# Side-chain changes in a nanobody against the RQC P-site tRNA stabilizing factor

The surface that this nanobody covers on the bacterial RQC P-site tRNA stabilizing factor has two parts: a loop rich in lysine and arginine, and a neighbouring hydrophobic patch that extends onto the β-strands. All structures here are computed, and each effect on binding is assessed from the modelled interface, without measurement.

Target sequence: MRLDKYLKVSRLIKRRPVANEACDAGRITVNGKVAKASLNVKVGDVIEITFGDKKVKVEVLSIEETYKKEEAKELYKVL

Starting nanobody: QVQLQESGGGLVQAGGSLKLSCTASGLISSINITGWFRQIARKKREFVASINSISDETNYLDSVKGRFIISRDDAKNTLYLQMNSLKPEDTAVYYCAATDAVIVGGSPEDFDYWGQGTQVTVSS

Predicted complex (target, then binder):
């Protein structure tokens, strides 16, 4: 699953264009490396999202696509 | 479920000030970004301002920058919009909005929860 799609499906970033823009700005790292929106995400990957002086760090638990909002939180755990 | 309730709208002379409030209730612990949109009659909702509750990062519509100040009081679960140097062009229904996203692009589609709106009318 592409990183931009994963961010949308997990509801961390609601729209893929916004996720792409965040990747292009260097705000998203995967396993410590700045990631392109096209990066394939795998279970166990650590995604770090930077905004201002703060970061949100998550571990990918599932890449299975879900349509339910409440299930989106099950795709990752916050570190 | 998150409920948002706006207040503080009204009629004001050009050059005047108003302070809008938005009180949140329900499952608010998951909300990361709150903001204000406005709708001028017969137009799409326009982004006005947002604040990220994790970083305190703020963003403003260019035409309100320097005149409007977004802030929040976490103890009261209340979002504010201080509107100064108001112009007739600021006349609109103002909506409070919230999302559990960590980054937004300023589109209404980025926000999950909405208030019912409060009217601001700026007379010349």
């Amino acid at each position: 699953m592409r990183l931009d799609k994963y961010l949308k499906v997990s509801r961390l970033i609601k729209r893929r264009p916004v996720a792409n823009e965040a990747c292009d700005a260097g705000r998203i790292t995967v396993n410590g490396k700045v990631a392109k929106a096209s990066l394939n995400v795998k279970v166990g990957d650590v995604i770090e999202i930077t905004f201002g002086d703060k970061k949100v760090k998550v571990e990918v638990l599932s890449i299975e696509e879900t349509y339910k909002k409440e299930e989106a939180k099950e795709l990752y755990k916050v570190l | 479920q998150v409920q948002l309730q706006e207040s503080g709208g009204g009629l004001v002379q050009a050059g005047g000030s108003l302070k809008l409030s938005c009180t949140a209730s329900g499952l608010i612990s998951s909300i990361n970004i709150t903001g204000w949109f406005r709708q001028i009659a017969r137009k799409k909702r326009e982004f006005v301002a947002s604040i990220n509750s994790i970083s305190d990062e703020t963003n403003y519509l260019d035409s309100v920058k320097g005149r409007f100040i977004i802030s929040r009081d976490d103890a009261k679960n209340t979002l504010y919009l201080q509107m100064n140097s108001l112009k007739p062009e600021d006349t609109a229904v103002y909506y409070c909005a919230a999302t559990d996203a960590v980054i937004v692009g300023g589109s209404p589609e980025d926000f999950d929860y909405w208030g019912q709106g409060t009217q601001v009318t700026v007379s010349s």

Numbering is sequential along each chain and follows no antibody scheme. Initially, D100, D110 and D112 in the nanobody's CDR3 form salt bridges with the basic loop, while its V102 and I103, with I54 of CDR2, cover the hydrophobic patch. Each step modifies the best design so far, and changes are carried forward only where stated.

## 1. S30Q

S30, in CDR1, only grazes target K73. Replacing it with glutamine leaves predicted affinity about the same, and serine stays. The longer side chain makes equally marginal contact with K73, suggesting that this peripheral position contributes little.

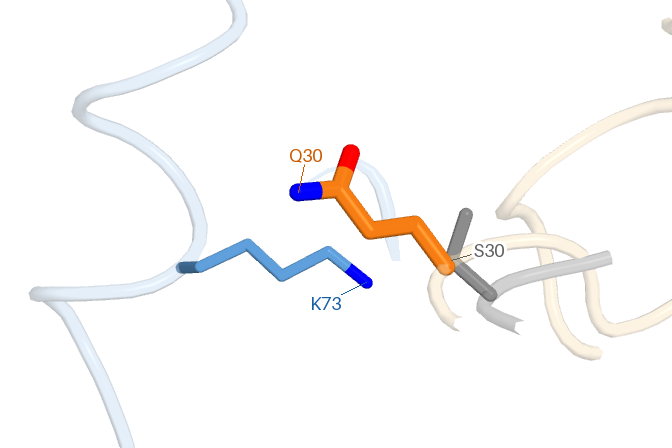
S30Q beside target K73, with the old side chain gray, the new one orange and target residues blue, as in all close-ups. Only one of the repeated predictions is pictured each time, with dashes for its possible hydrogen bonds; some don't hold up in repeat predictions, and the text doesn't count them.

## 2. E57H/I103S

E57 in CDR2 brushes target R27 and F51, while I103 in CDR3 rests against target I13, R27 and I49. Together the changes are predicted to weaken binding greatly, and the complex cannot be modelled reliably. Loss of hydrophobic bulk at position 103 is a plausible cause, although neither change is isolated.

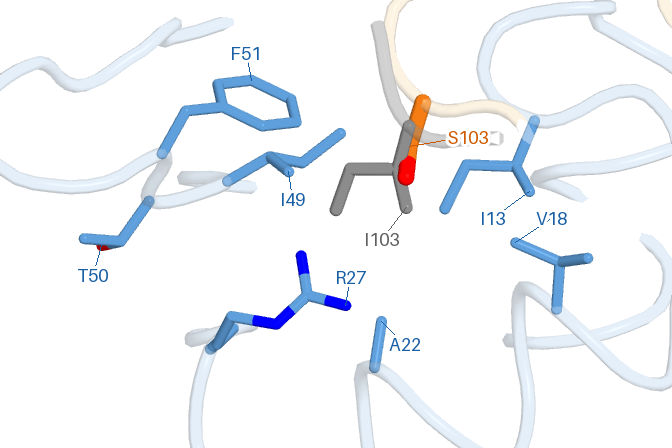
I103S among target I13, R27, I49 and F51.

## 3. I103Y

Tyrosine replaces the CDR3 isoleucine that contacts target I13, R27 and I49. Predicted affinity is essentially unchanged, so isoleucine remains. The ring meets target I13, V18, A22, R27 and F51, with a hydrogen bond to R27, but neither it nor nanobody V102 now lies against target I49. The gains and losses may cancel.

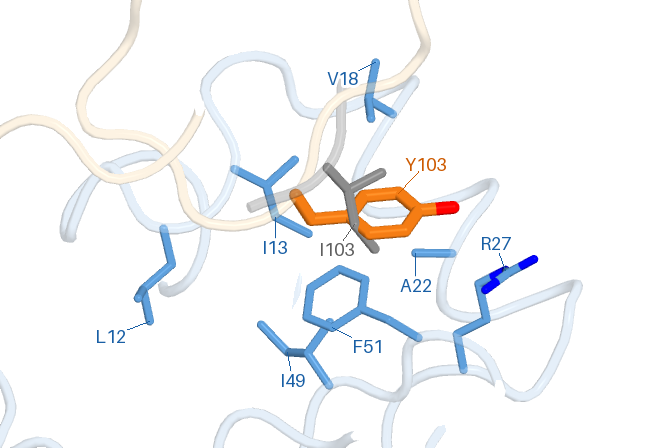
I103Y with target I13, V18, A22, R27, I49 and F51.

## 4. E109M

E109, in CDR3, makes only glancing contact with target K14 and R15. Methionine is predicted to strengthen binding and is carried forward. It lies against R15, whose long side chain offers a packing surface as well as a charge. That contact is probably worth more than a glutamate with no salt bridge.

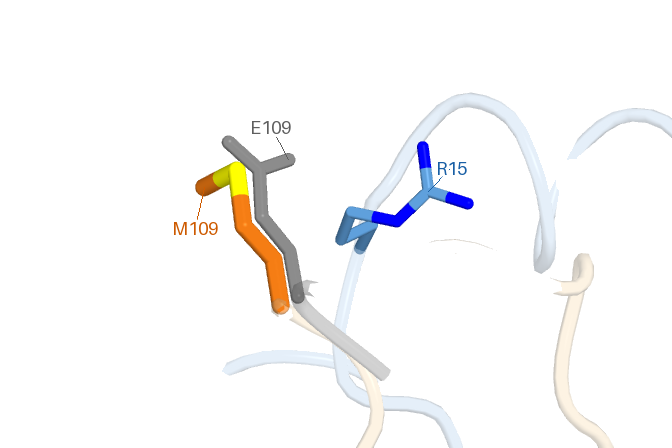
E109M next to target R15.

## 5. G105F/D110I

Two CDR3 positions become hydrophobic: G105, which skims target R15 and V18, and D110, which forms a salt bridge with R15. Predicted affinity is much lower, and no dependable binding arrangement emerges. Added bulk at the glycine, loss of the acid, or both could be responsible.

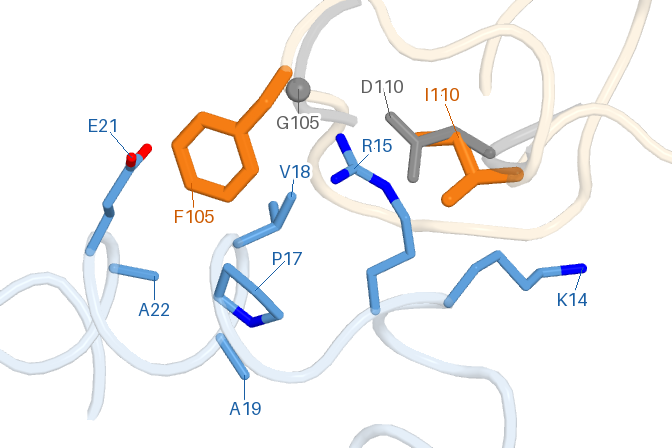
G105F/D110I laid onto the earlier design's pose, near target K14, R15 and V18.

## 6. G105D

Aspartate replaces the same glycine, at the fringe of target R15 and V18. The change is predicted to weaken binding sharply. D105 forms a salt bridge with R15 and contacts V18, so its contacts do not explain the result. CDR3 may need the small size or backbone freedom of glycine here.

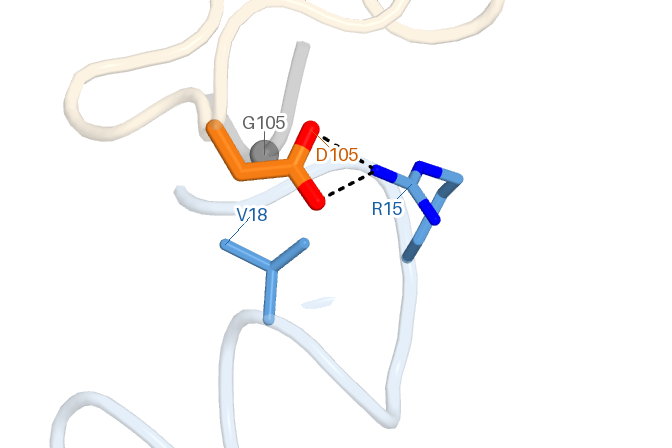
G105D with target R15 and V18.

## 7. D110M

D110, the CDR3 salt-bridge partner of target R15, becomes methionine. Predicted affinity falls steeply, and the nanobody's placement is uncertain. The side chain that suits position 109 thus does not suit its neighbour, where negative charge appears to matter.

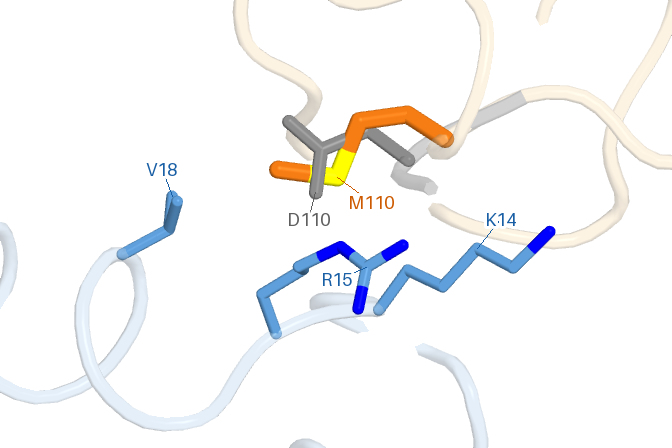
D110M near target K14, R15 and V18.

## 8. E57V

In the best design so far, E57 of CDR2 lightly touches target R27. With valine, predicted affinity is lower. V57 only grazes target F51 and G52, so it may give up a weak attraction to the basic target without gaining useful packing.

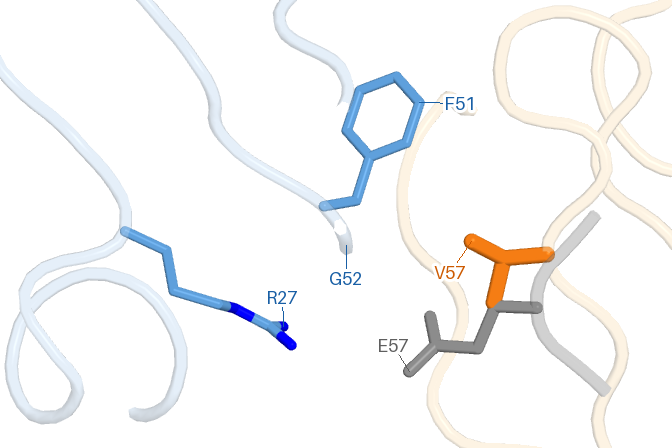
E57V with target R27, F51 and G52.

## 9. E57V/D100N

This step pairs the same change near target R27 with an amide in place of CDR3 D100, which forms salt bridges with target K14 and K73. Binding is predicted to be far weaker, with no reliable model of the complex. The loss exceeds that for E57V alone, suggesting that the charge of D100 matters.

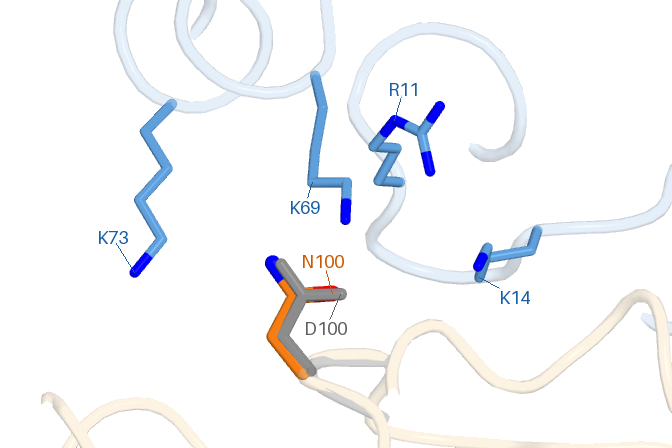
D100N among target R11, K14, K69 and K73.

## 10. T99P

T99, early in CDR3, hydrogen-bonds to target K14. Proline lowers predicted affinity greatly and leaves the binding geometry unresolved. It lacks both the hydroxyl and the backbone NH of threonine, so it probably removes that bond, and its ring may distort the loop.

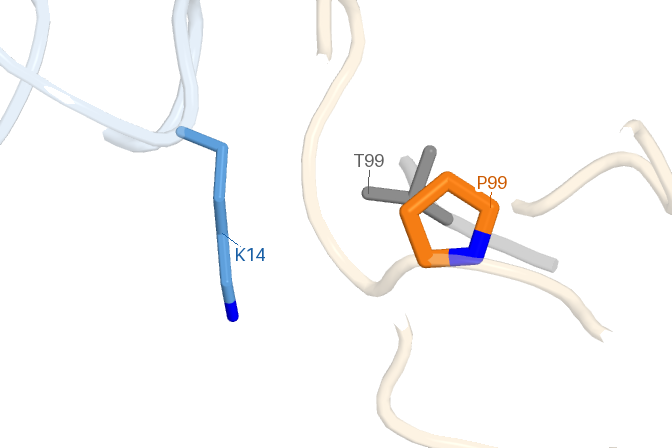
T99P beside target K14.

## 11. I28T/S55D

I28 in CDR1 has no consistent target contact, and S55 in CDR2 lies against target F51 and K54. The pair is predicted to strengthen binding, and both changes are kept.

T28 still has no lasting contact, D55 retains only F51, and nanobody V102 loses its contact with target I49. These contacts do not account for the gain. Extra negative charge may suit the basic surface, but neither change can be credited alone.

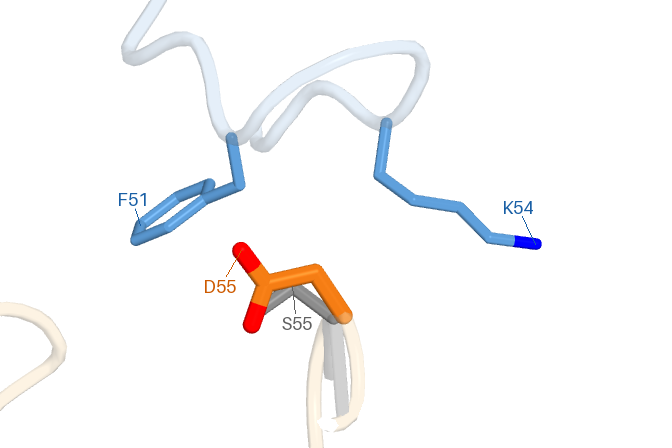
S55D with target F51 and K54.

## 12. D55I

The newly acquired D55, resting on target F51, becomes isoleucine. Predicted affinity is far lower, and the nanobody cannot be placed with confidence. Despite the aromatic neighbour, this CDR2 position seems to prefer a small polar residue, such as serine or aspartate, to a branched hydrophobic one.

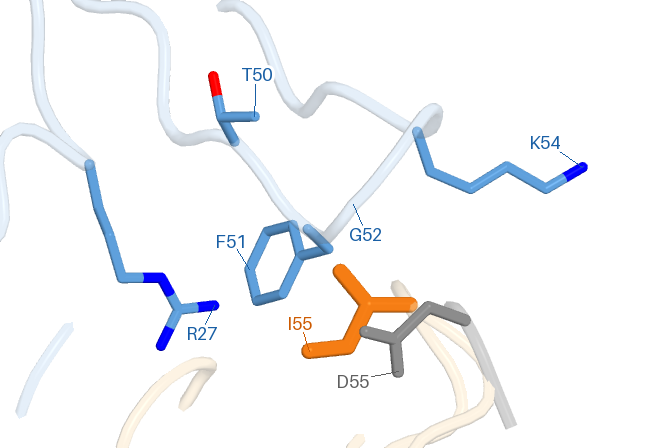
D55I laid onto the earlier design's pose, near target F51, G52 and K54.

## 13. D112Y

D112, late in CDR3, forms salt bridges with target R11 and K14. A large loss of predicted affinity follows its replacement by tyrosine, and the model is too uncertain to assign contacts. The likely reason is that a bulky neutral ring cannot stand in for a carboxylate shared between basic side chains.

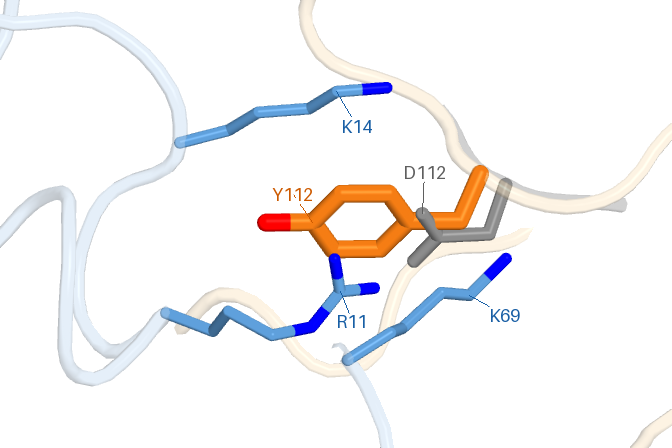
D112Y with target R11, K14 and K69.

## 14. I54V/D100N

Nanobody I54 covers target F51 and V56, while nanobody D100 pairs with target K14 and K73. Shortening the first and neutralizing the second is predicted to weaken binding severely.

V54 contacts target F51 and K54 but not V56, and N100 makes only a hydrogen bond to K14. Nanobody N52 gains contact with F51 as D55 and I103 lose it, and V102 trades packing against target L12 for I49. Both the lost salt bridges and the rearranged packing may contribute.

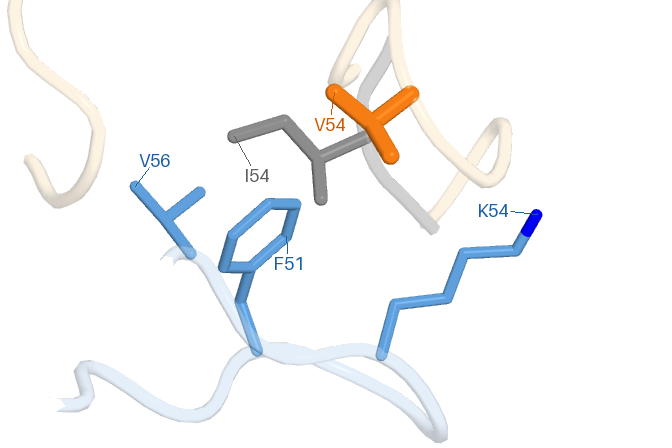
I54V with target F51, K54 and V56.

## 15. D55I/V102I

Nanobody D55 touches target F51, and V102 sits against target L12 and F51, with a backbone-to-backbone hydrogen bond to L12. With isoleucine at both positions, predicted affinity drops sharply.

I55 still meets F51, whereas I102 keeps only its interactions with L12. Nanobody I54 loses target F51 and V56, and D100 loses its salt bridge to target K14, although D112 gains packing there. D55I is already very unfavorable alone, so the effect of V102I remains unclear.

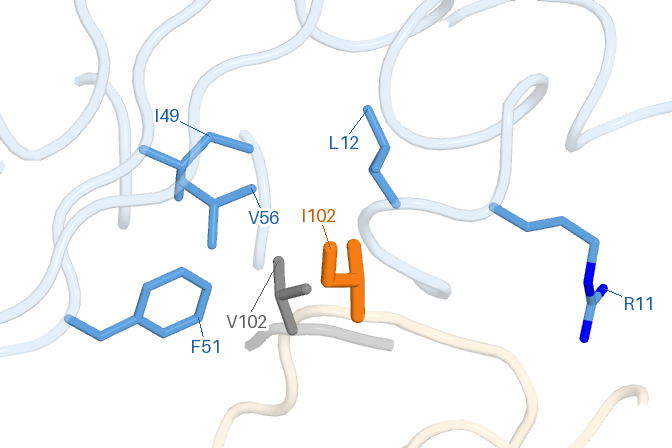
V102I among target L12, I49, F51 and V56.

## 16. G105P

Proline replaces the CDR3 glycine that lightly contacts target R15 and V18. Binding is predicted to be much weaker, and no trustworthy complex results. Proline restricts the backbone, so this outcome, like that of G105D, fits a loop shape that depends on glycine.

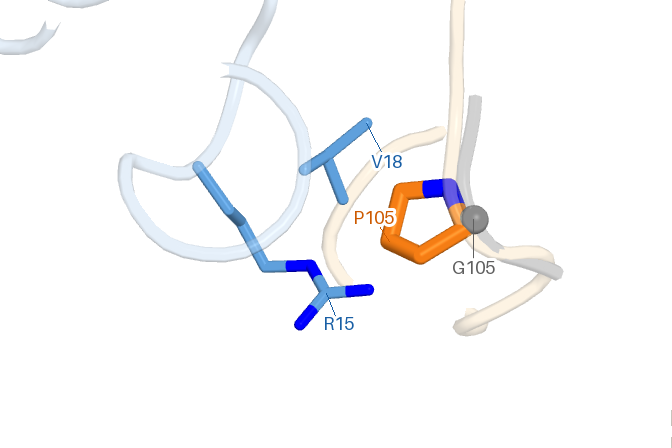
G105P laid onto the earlier design's pose, beside target R15 and V18.

## 17. D110E

The CDR3 aspartate that pairs with target R15 is lengthened by one methylene. Predicted affinity is higher, and the change is retained.

E110 lies against R15 without the earlier salt bridge. Elsewhere, nanobody S107 also meets R15, D112 adds a salt bridge to target K69, and I54 gains a backbone hydrogen bond to target K54. Since methionine is so unfavorable here, glutamate may work by preserving negative charge while letting the wider interface settle differently.

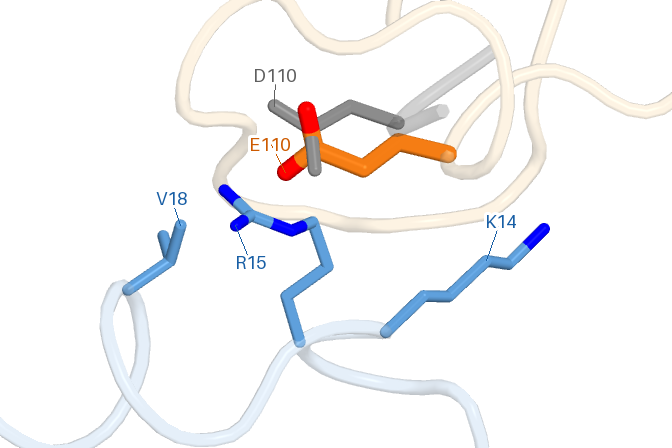
D110E near target K14, R15 and V18.

## 18. V102F/D112V

In CDR3, V102 hydrogen-bonds to the backbone of target L12 and contacts L12 and F51, while D112 forms salt bridges with target R11, K14 and K69. The double change greatly lowers predicted affinity and leaves the nanobody's position in doubt. Phenylalanine may crowd the hydrophobic patch, but loss of the acid could suffice, as D112Y suggests.

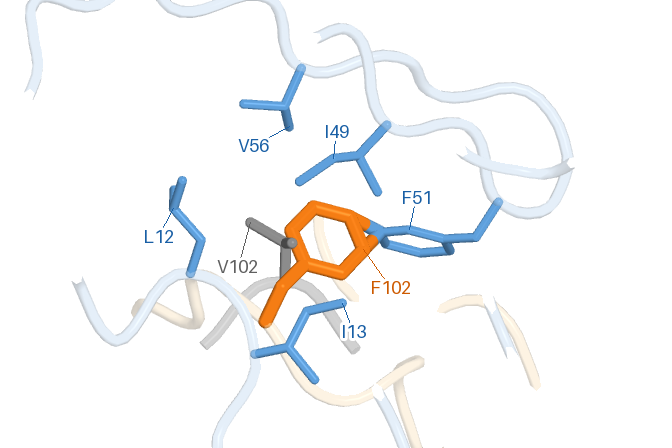
V102F among target L12, I13, I49, F51 and V56.

## 19. V104L

V104, in CDR3, just reaches target V18. Leucine is predicted to weaken binding greatly, and no well-defined complex is obtained. The slight original contact does not explain so large an effect, though the β-branched valine may help shape the loop.

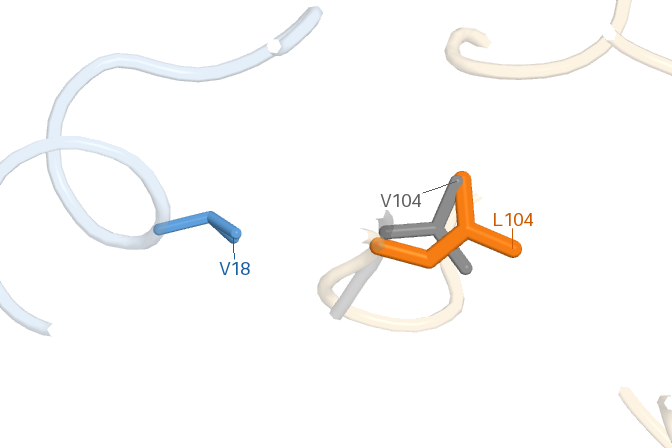
V104L beside target V18.

## The resulting design and what the target favors

The best design overall comes from step 17 and carries I28T/S55D/E109M/D110E. Its predicted affinity is much higher than that of the starting nanobody, and its interface is modelled with confidence.

Final nanobody: QVQLQESGGGLVQAGGSLKLSCTASGLTSSINITGWFRQIARKKREFVASINSIDDETNYLDSVKGRFIISRDDAKNTLYLQMNSLKPEDTAVYYCAATDAVIVGGSPMEFDYWGQGTQVTVSS

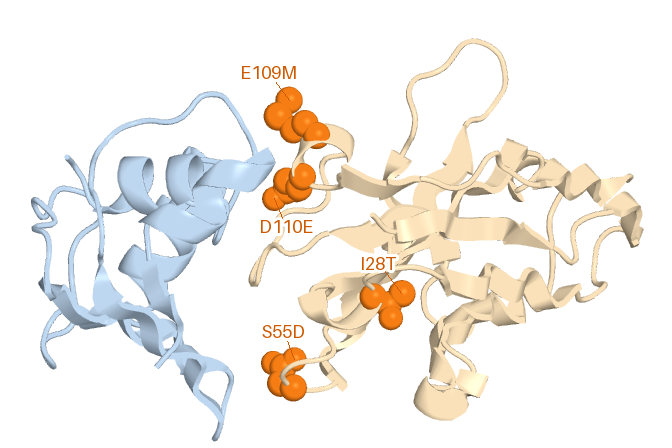
The whole final complex, with the target pale blue, the nanobody pale orange and side chains that differ from the start as orange spheres.

Against the basic surface, the predictions favor acids at nanobody positions 100 and 112, which together engage target R11, K14, K69 and K73. Nanobody T99 and A101 add a hydrogen bond and packing, respectively, at K14. Target R15 is best served by nanobody S107, methionine at 109 and an acid at 110, preferably glutamate.

On the hydrophobic patch, they favor nonpolar side chains at nanobody positions 54, 102 and 103, gathered around target F51, with the backbone of V102 bonded to target L12. Position 103 accepts tyrosine about as well as isoleucine, while position 55 does best small and polar.

The predictions argue against replacing the nanobody's acids at 57, 100, 110 or 112 with neutral residues, placing isoleucine at 55 or proline at 99, and altering V104 or G105, which appear to matter despite scarcely contacting the target.